# Editing a nanobody against a bacterial copper chaperone

The target is a copper chaperone from Hyphomicrobiales, possibly one domain of the full protein. The site lies across its β-strands and adjoining loops and extends to the end of the chain. The binder is a nanobody of 116 residues, numbered sequentially rather than by an antibody scheme.

Target sequence: MCSCQQHSTTASAVTPTPGGAVSFRVEDMACGHCAGAIKQAVEGKVPGTSVTADPGSKLVSVEGSADVAAIRSAISTAGYTPGEELVD

Starting nanobody: QLQLVESGGGLVQAGGSLRLSCTASGSTRSEGWFRQGPGKEREFVAYIFVRSGRTYYADSVKGRFTISRDNAKNTLYLQMNSLKSEDTAVYYCAAEGAYPPYYLVWGKGTRVTVSS

Folding the sequences together gives this model.
Amino acid sequence: MCSCQQHSTTASAVTPTPGGAVSFRVEDMACGHCAGAIKQAVEGKVPGTSVTADPGSKLVSVEGSADVAAIRSAISTAGYTPGEELVD
Amino acid sequence: QLQLVESGGGLVQAGGSLRLSCTASGSTRSEGWFRQGPGKEREFVAYIFVRSGRTYYADSVKGRFTISRDNAKNTLYLQMNSLKSEDTAVYYCAAEGAYPPYYLVWGKGTRVTVSS
């Protein structure tokens, strides 16, 4: 659980990428700060990815990589629990 | 600009059934249903990928709810059977557009009340 008290600012700029997305249910992503931390962690550890993390849906969508294991690891290392993968 | 309009909510007795609809104004690549009960956080209900038809469900609704879509009408459905009082919520459809930039767009919701 993150320390999400003040604001729900989500300043996510989505970079267009081709290809399919993989999404993860991350139920402990409670606010915009959590979403930002997840985005930074995945994009940093899995280069070439573009992440949209949405606290309203508890979904983390990742473009630009099929490496599910690396993405799950990045989310875990950031302190969050990656749940079910929604794969097209 | 992608827009989503839900319909089909209402009052239904426990054990009953209801079908929700969501019509999208443009092409989508994935769509889902979420719900928010009184005093609760919005929660995942069901999700479908437009291309593959693959579906996913929250454990609390598996076996009772079915997500589907009519590609010709660009309309998403949620068939809700064996309704319980804990299914009472505002139900939202959400979707990602088929083309970049990708982000989740939300409908305004349709209310479902399950009376006992």

At the outset, binder F44, Y47, F49 and Y56 surround target L86, while binder S52, R54 and Y56 hydrogen bond to the target's last residues, V87 and D88. Binder F34 and W106 rest against the target loop around S57. Binder R29 and E41 form salt bridges with target E63 and K58, respectively.

All structures and binding effects here are computed, and only experiments could confirm them. Each candidate is made from the incumbent, the best design so far, and compared with it.

## P100Y/L104R

For the P100Y/L104R candidate, the predicted strength of binding grows. Binder P100 has no persistent contact, whereas the tyrosine lies against target T15 and P16 and hydrogen bonds to the backbone of V14. Binder L104 only grazes the target, but arginine forms a salt bridge with target D54, hydrogen bonds to S57 and lies along L59. Either edit could supply the gain, and both are carried forward.

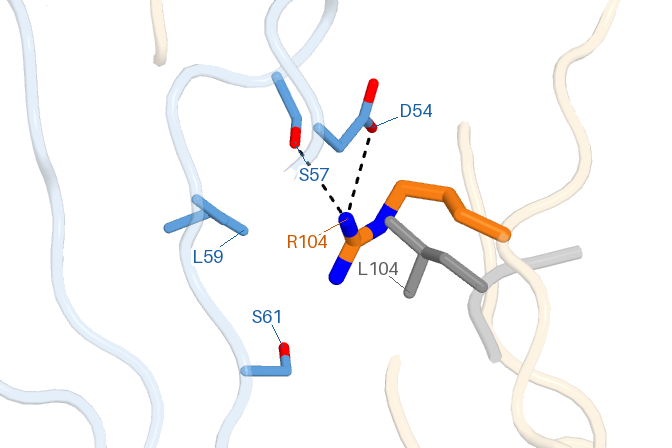
L104R beside target D54, S57, L59 and S61, with the old side chain gray, the new one orange and the target residues blue. The close-ups each come from a single predicted structure, whose polar contacts are dashed; the description keeps to bonds found in a majority of the models.

## R29K/R54L

One would expect R29K/R54L to bind far more weakly than the incumbent. Binder R29 pairs with target E63, while binder R54 now only brushes target V87 and D88. Lysine keeps the charge but lacks arginine's forked tip, and leucine offers the target's tail no polar group. The candidate cannot be placed reliably, so either explanation is a guess, and both edits are dropped.

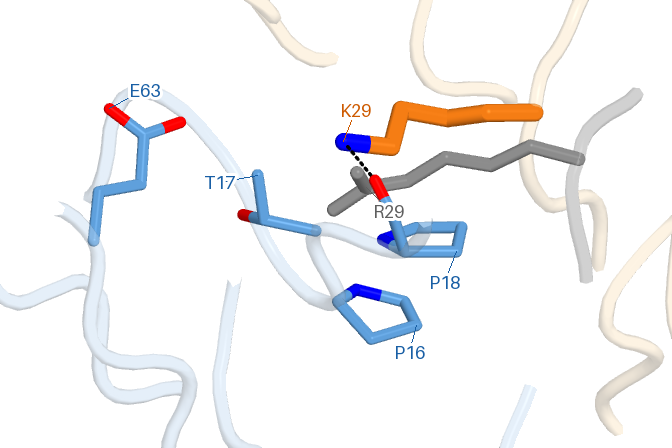
R29K with target P16, T17, P18 and E63.

## Y47W/Y56W

In the model, Y47W/Y56W seems to hurt binding badly. Both tyrosines touch target L86, with binder Y47 also reaching target L59 and binder Y56 bonding to the target's V87 backbone. No convincing complex emerges with the tryptophans, whose larger rings may crowd this cluster and lack the hydroxyl. The tyrosines stay.

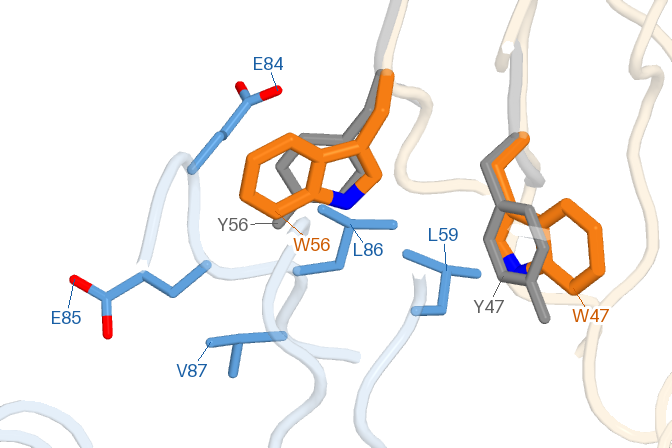
Y47W/Y56W laid onto the earlier design's pose, with target L59 and E84 through V87.

## R54N/R104F

With R54N/R104F, the predictions suggest the binder may well hold the target more avidly. Binder N54 hydrogen bonds to the backbone of target V87, which the arginine merely skims. Binder F104 gives up the salt bridge to target D54 and lies over target T52, D54 and L59, suggesting that a flat ring can serve here without a charge.

Elsewhere, binder R29, S52 and Y102 gain hydrogen bonds to target S61, D88 and E63, respectively, and binder E41 loses its bridge to target K58. The edits enter the incumbent together, their shares of the gain unresolved.

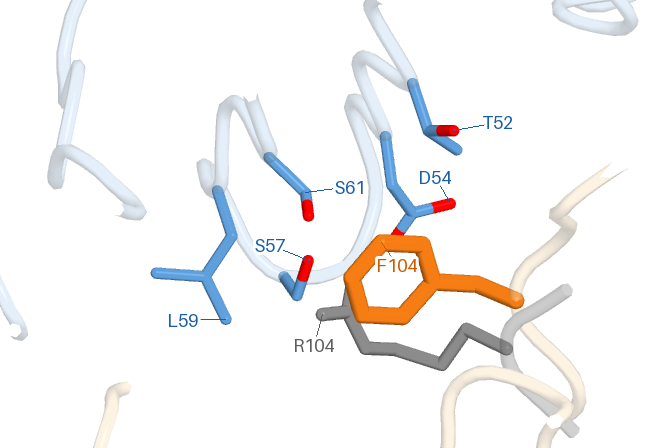
R104F with target T52, D54, S57, L59 and S61.

## F49Y/Y102G

Built into the incumbent, F49Y/Y102G greatly loosens predicted binding. Binder F49 lies along target L86, V87 and D88, and binder Y102 touches and hydrogen bonds to target E63. The candidate's placement is uncertain, but the added hydroxyl may fit poorly against the tail, and glycine removes a ring and may slacken the loop. Neither is kept.

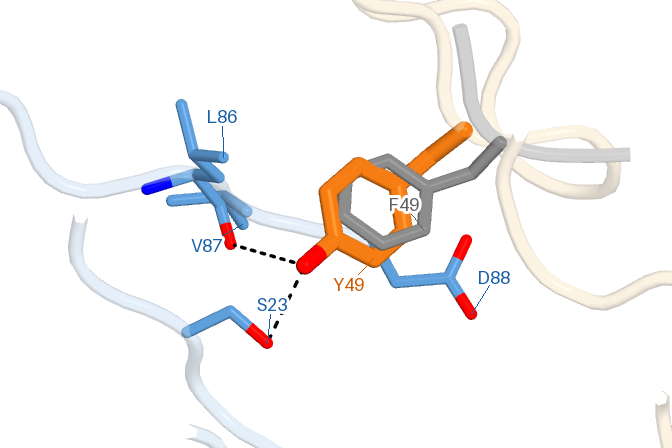
F49Y with target S23, L86, V87 and D88.

## Y102L/Y103R

The modelled interface after Y102L/Y103R is plausibly much less stable. Leucine cannot reproduce the tyrosine's hydrogen bonding toward target E63, and arginine adds charge where binder Y103 hardly meets target T52. Without a dependable structure the cause remains open, and the incumbent stands.

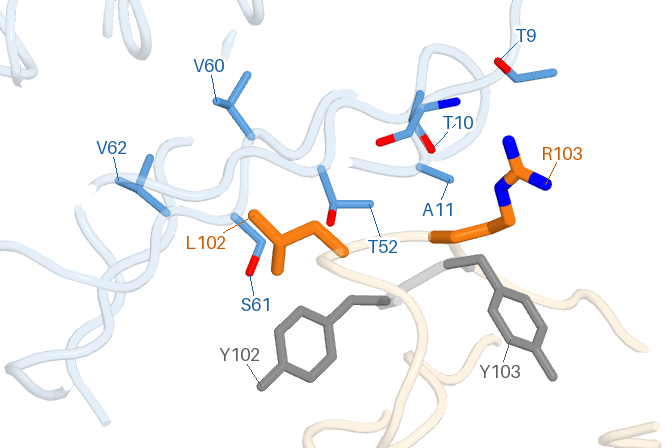
Y102L/Y103R overlaid on the earlier pose, with target T9 through A11, T52 and V60 through V62.

## R51N

For R51N, computed binding strength shrinks sharply. In the incumbent, binder R51 forms a salt bridge with target D88. The candidate has no clear bound arrangement, but this is a lone edit, and the likely explanation is that short, neutral asparagine cannot hold the acidic chain end. The arginine is retained.

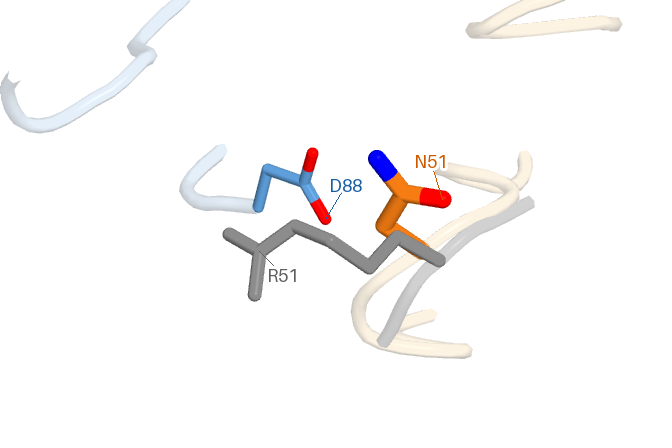
R51N overlaid on the earlier pose, with target D88.

## F49R

One would expect F49R to bind much more weakly than the incumbent. The phenyl ring covers target L86 through D88, and with arginine the complex is poorly defined. Although target D88 is acidic, nonpolar packing apparently matters more here than a complementary charge. The edit is discarded.

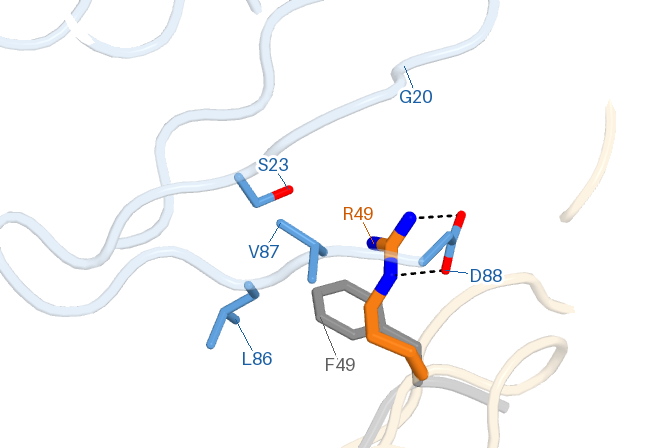
F49R with target G20, S23, L86, V87 and D88.

## Y47E/F104M

Y47E/F104M seems to do severe harm to predicted binding. The original rings both touch target L59, and binder Y47 also meets target L86. The new contacts cannot be trusted, but a carboxylate beside leucines is probably costly, and methionine lacks a flat face. The incumbent is unchanged.

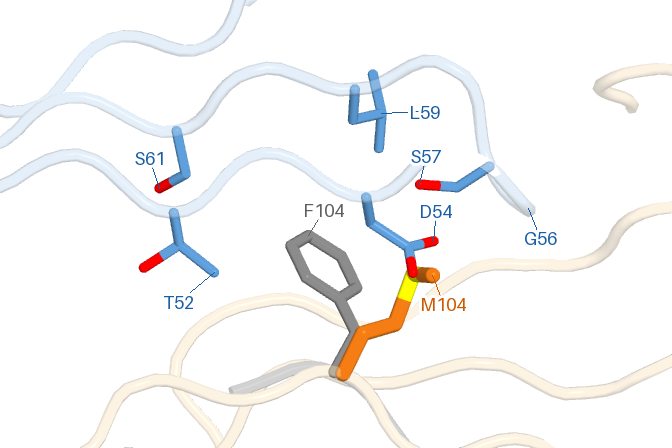
F104M overlaid on the earlier pose, with target T52, D54, G56, S57, L59 and S61.

## Y47Q/P101V

With Y47Q/P101V, the modelled binder may well grip the target far less avidly. It finds no settled position. Glutamine is uncharged but probably still a poor substitute for a ring against target L59 and L86. Binder P101 makes no lasting contact, though it could shape its loop. Both edits are left behind.

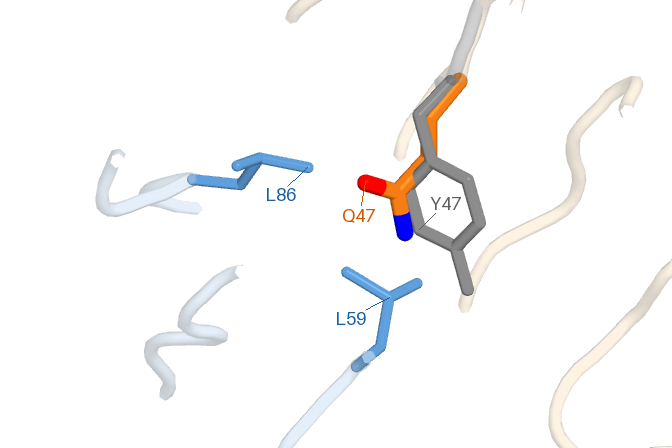
Y47Q overlaid on the earlier pose, with target L59 and L86.

## R51K/N54W

Introduced into the incumbent, R51K/N54W drastically loosens computed binding. The edits replace the residues that bridge to target D88 and bond to the backbone of V87, and no reliable complex results. Lysine may not match arginine's geometry, or tryptophan may be too bulky beside the tail. The pair is set aside.

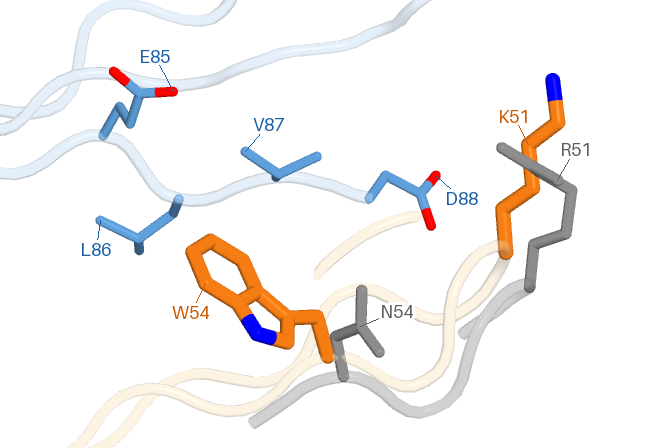
R51K/N54W overlaid on the earlier pose, with target E85 through D88.

## E96L

The predicted interface after E96L is plausibly more stable. Binder E96 hydrogen bonds to target T52 and S61, whereas leucine simply rests against that threonine. Binder R29 and Y102 also lose their hydrogen bonds to target S61 and E63, and gain packing against target E63 and S50, respectively.

The glutamate's bonds may not repay the cost of stripping water from a charge on an already acidic target face. E96L joins the incumbent.

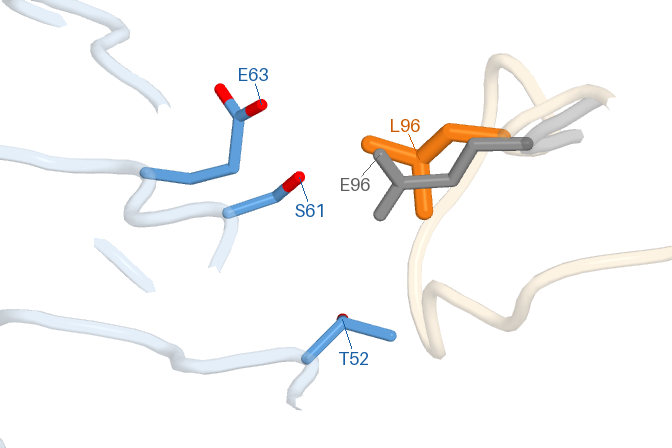
E96L with target T52, S61 and E63.

## Y103S

For Y103S, the predicted strength of binding grows. Tyrosine and serine alike make only glancing contact with target T52, so the contacts do not explain the gain. The serine is carried forward.

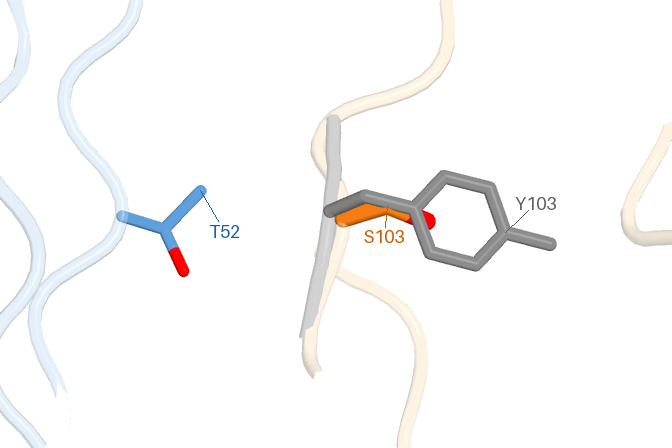
Y103S with target T52.

## Y47E/S103M

One would expect Y47E/S103M to bind far more weakly than the incumbent. Binder S103 scarcely reaches the target, while binder Y47 sits against target L59 and L86. Suspicion falls on the glutamate, as every candidate replacing this tyrosine has fared badly, but the edit is not isolated and the bound geometry is unresolved. Neither edit is adopted.

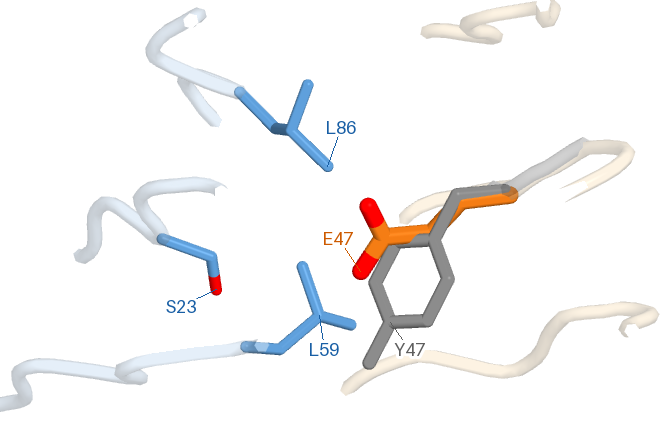
Y47E overlaid on the earlier pose, with target S23, L59 and L86.

## L96M/F104L

L96M/F104L seems to hurt modelled binding. Methionine keeps the contact with target T52, but binder L104 holds only target D54, letting go of S57 and L59. Binder W106 loses a hydrogen bond to target D54, and binder Y102 trades packing against target S50 for a backbone hydrogen bond with target T52. The incumbent stays.

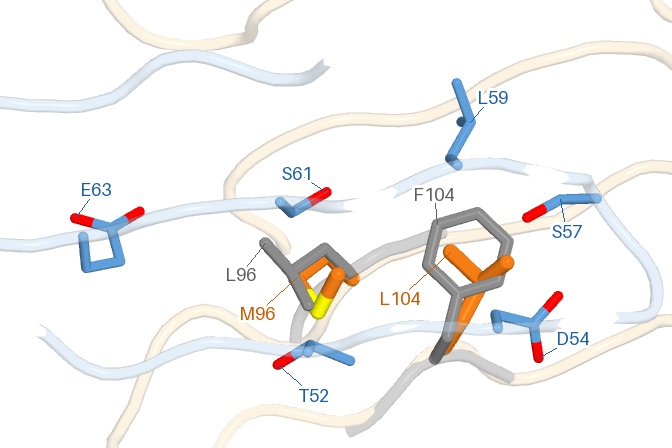
L96M/F104L with target T52, D54, S57, L59, S61 and E63.

## F104L

With F104L alone, the binder is predicted to hold the target less avidly. Leucine again misses target S57 and L59, and binder W106 again loses its bond to target D54. The backbone hydrogen bond gained between binder Y102 and target T52 apparently does not compensate. Losing the ring is therefore a setback even without L96M, probably because leucine covers less of this patch. Phenylalanine remains.

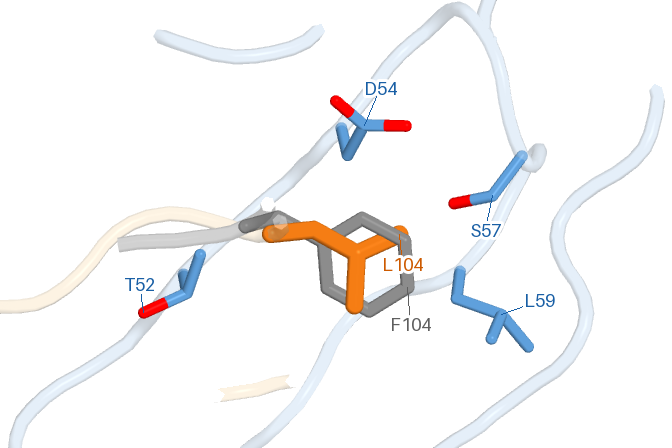
F104L with target T52, D54, S57 and L59.

## The design carrying R54N/E96L/P100Y/Y103S/L104F

The best design is the incumbent established by Y103S. It is predicted to bind far better than the starting nanobody, and its interface is modelled with confidence.

Final nanobody: QLQLVESGGGLVQAGGSLRLSCTASGSTRSEGWFRQGPGKEREFVAYIFVRSGNTYYADSVKGRFTISRDNAKNTLYLQMNSLKSEDTAVYYCAALGAYYPYSFVWGKGTRVTVSS

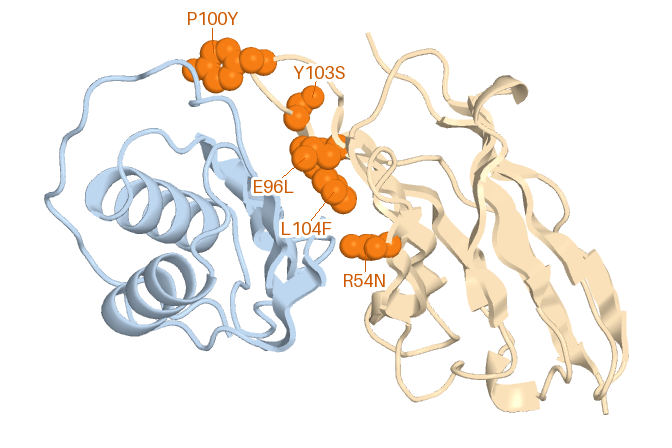
The final complex, with the target pale blue, the binder pale orange and the side chains that differ from the start as orange spheres.

## What this target wants from a binder

The predictions favor an aromatic cradle for target L86, built from binder F44, Y47, F49 and Y56, with polar groups securing the tail beyond it. Binder N54 and Y56 bond to the backbone of target V87, while binder R51 and S52 hold target D88. Single edits argue directly against arginine at binder position 49 and asparagine at 51.

Across the strands and neighboring loop, they favor nonpolar packing: leucine over glutamate at binder position 96, against target T52, and phenylalanine over leucine at 104, spanning target D54, S57 and L59. Binder F34 and W106 also cover that loop. Binder R29 pairs with target E63, and binder Y100 and Y102 bring rings to target P16. Serine is preferred to tyrosine at binder position 103, for no evident reason.

On the less direct evidence of paired edits, the predictions discourage crowding the tail with tryptophan, putting glutamate or glutamine at binder position 47, and giving up binder R29 or Y102.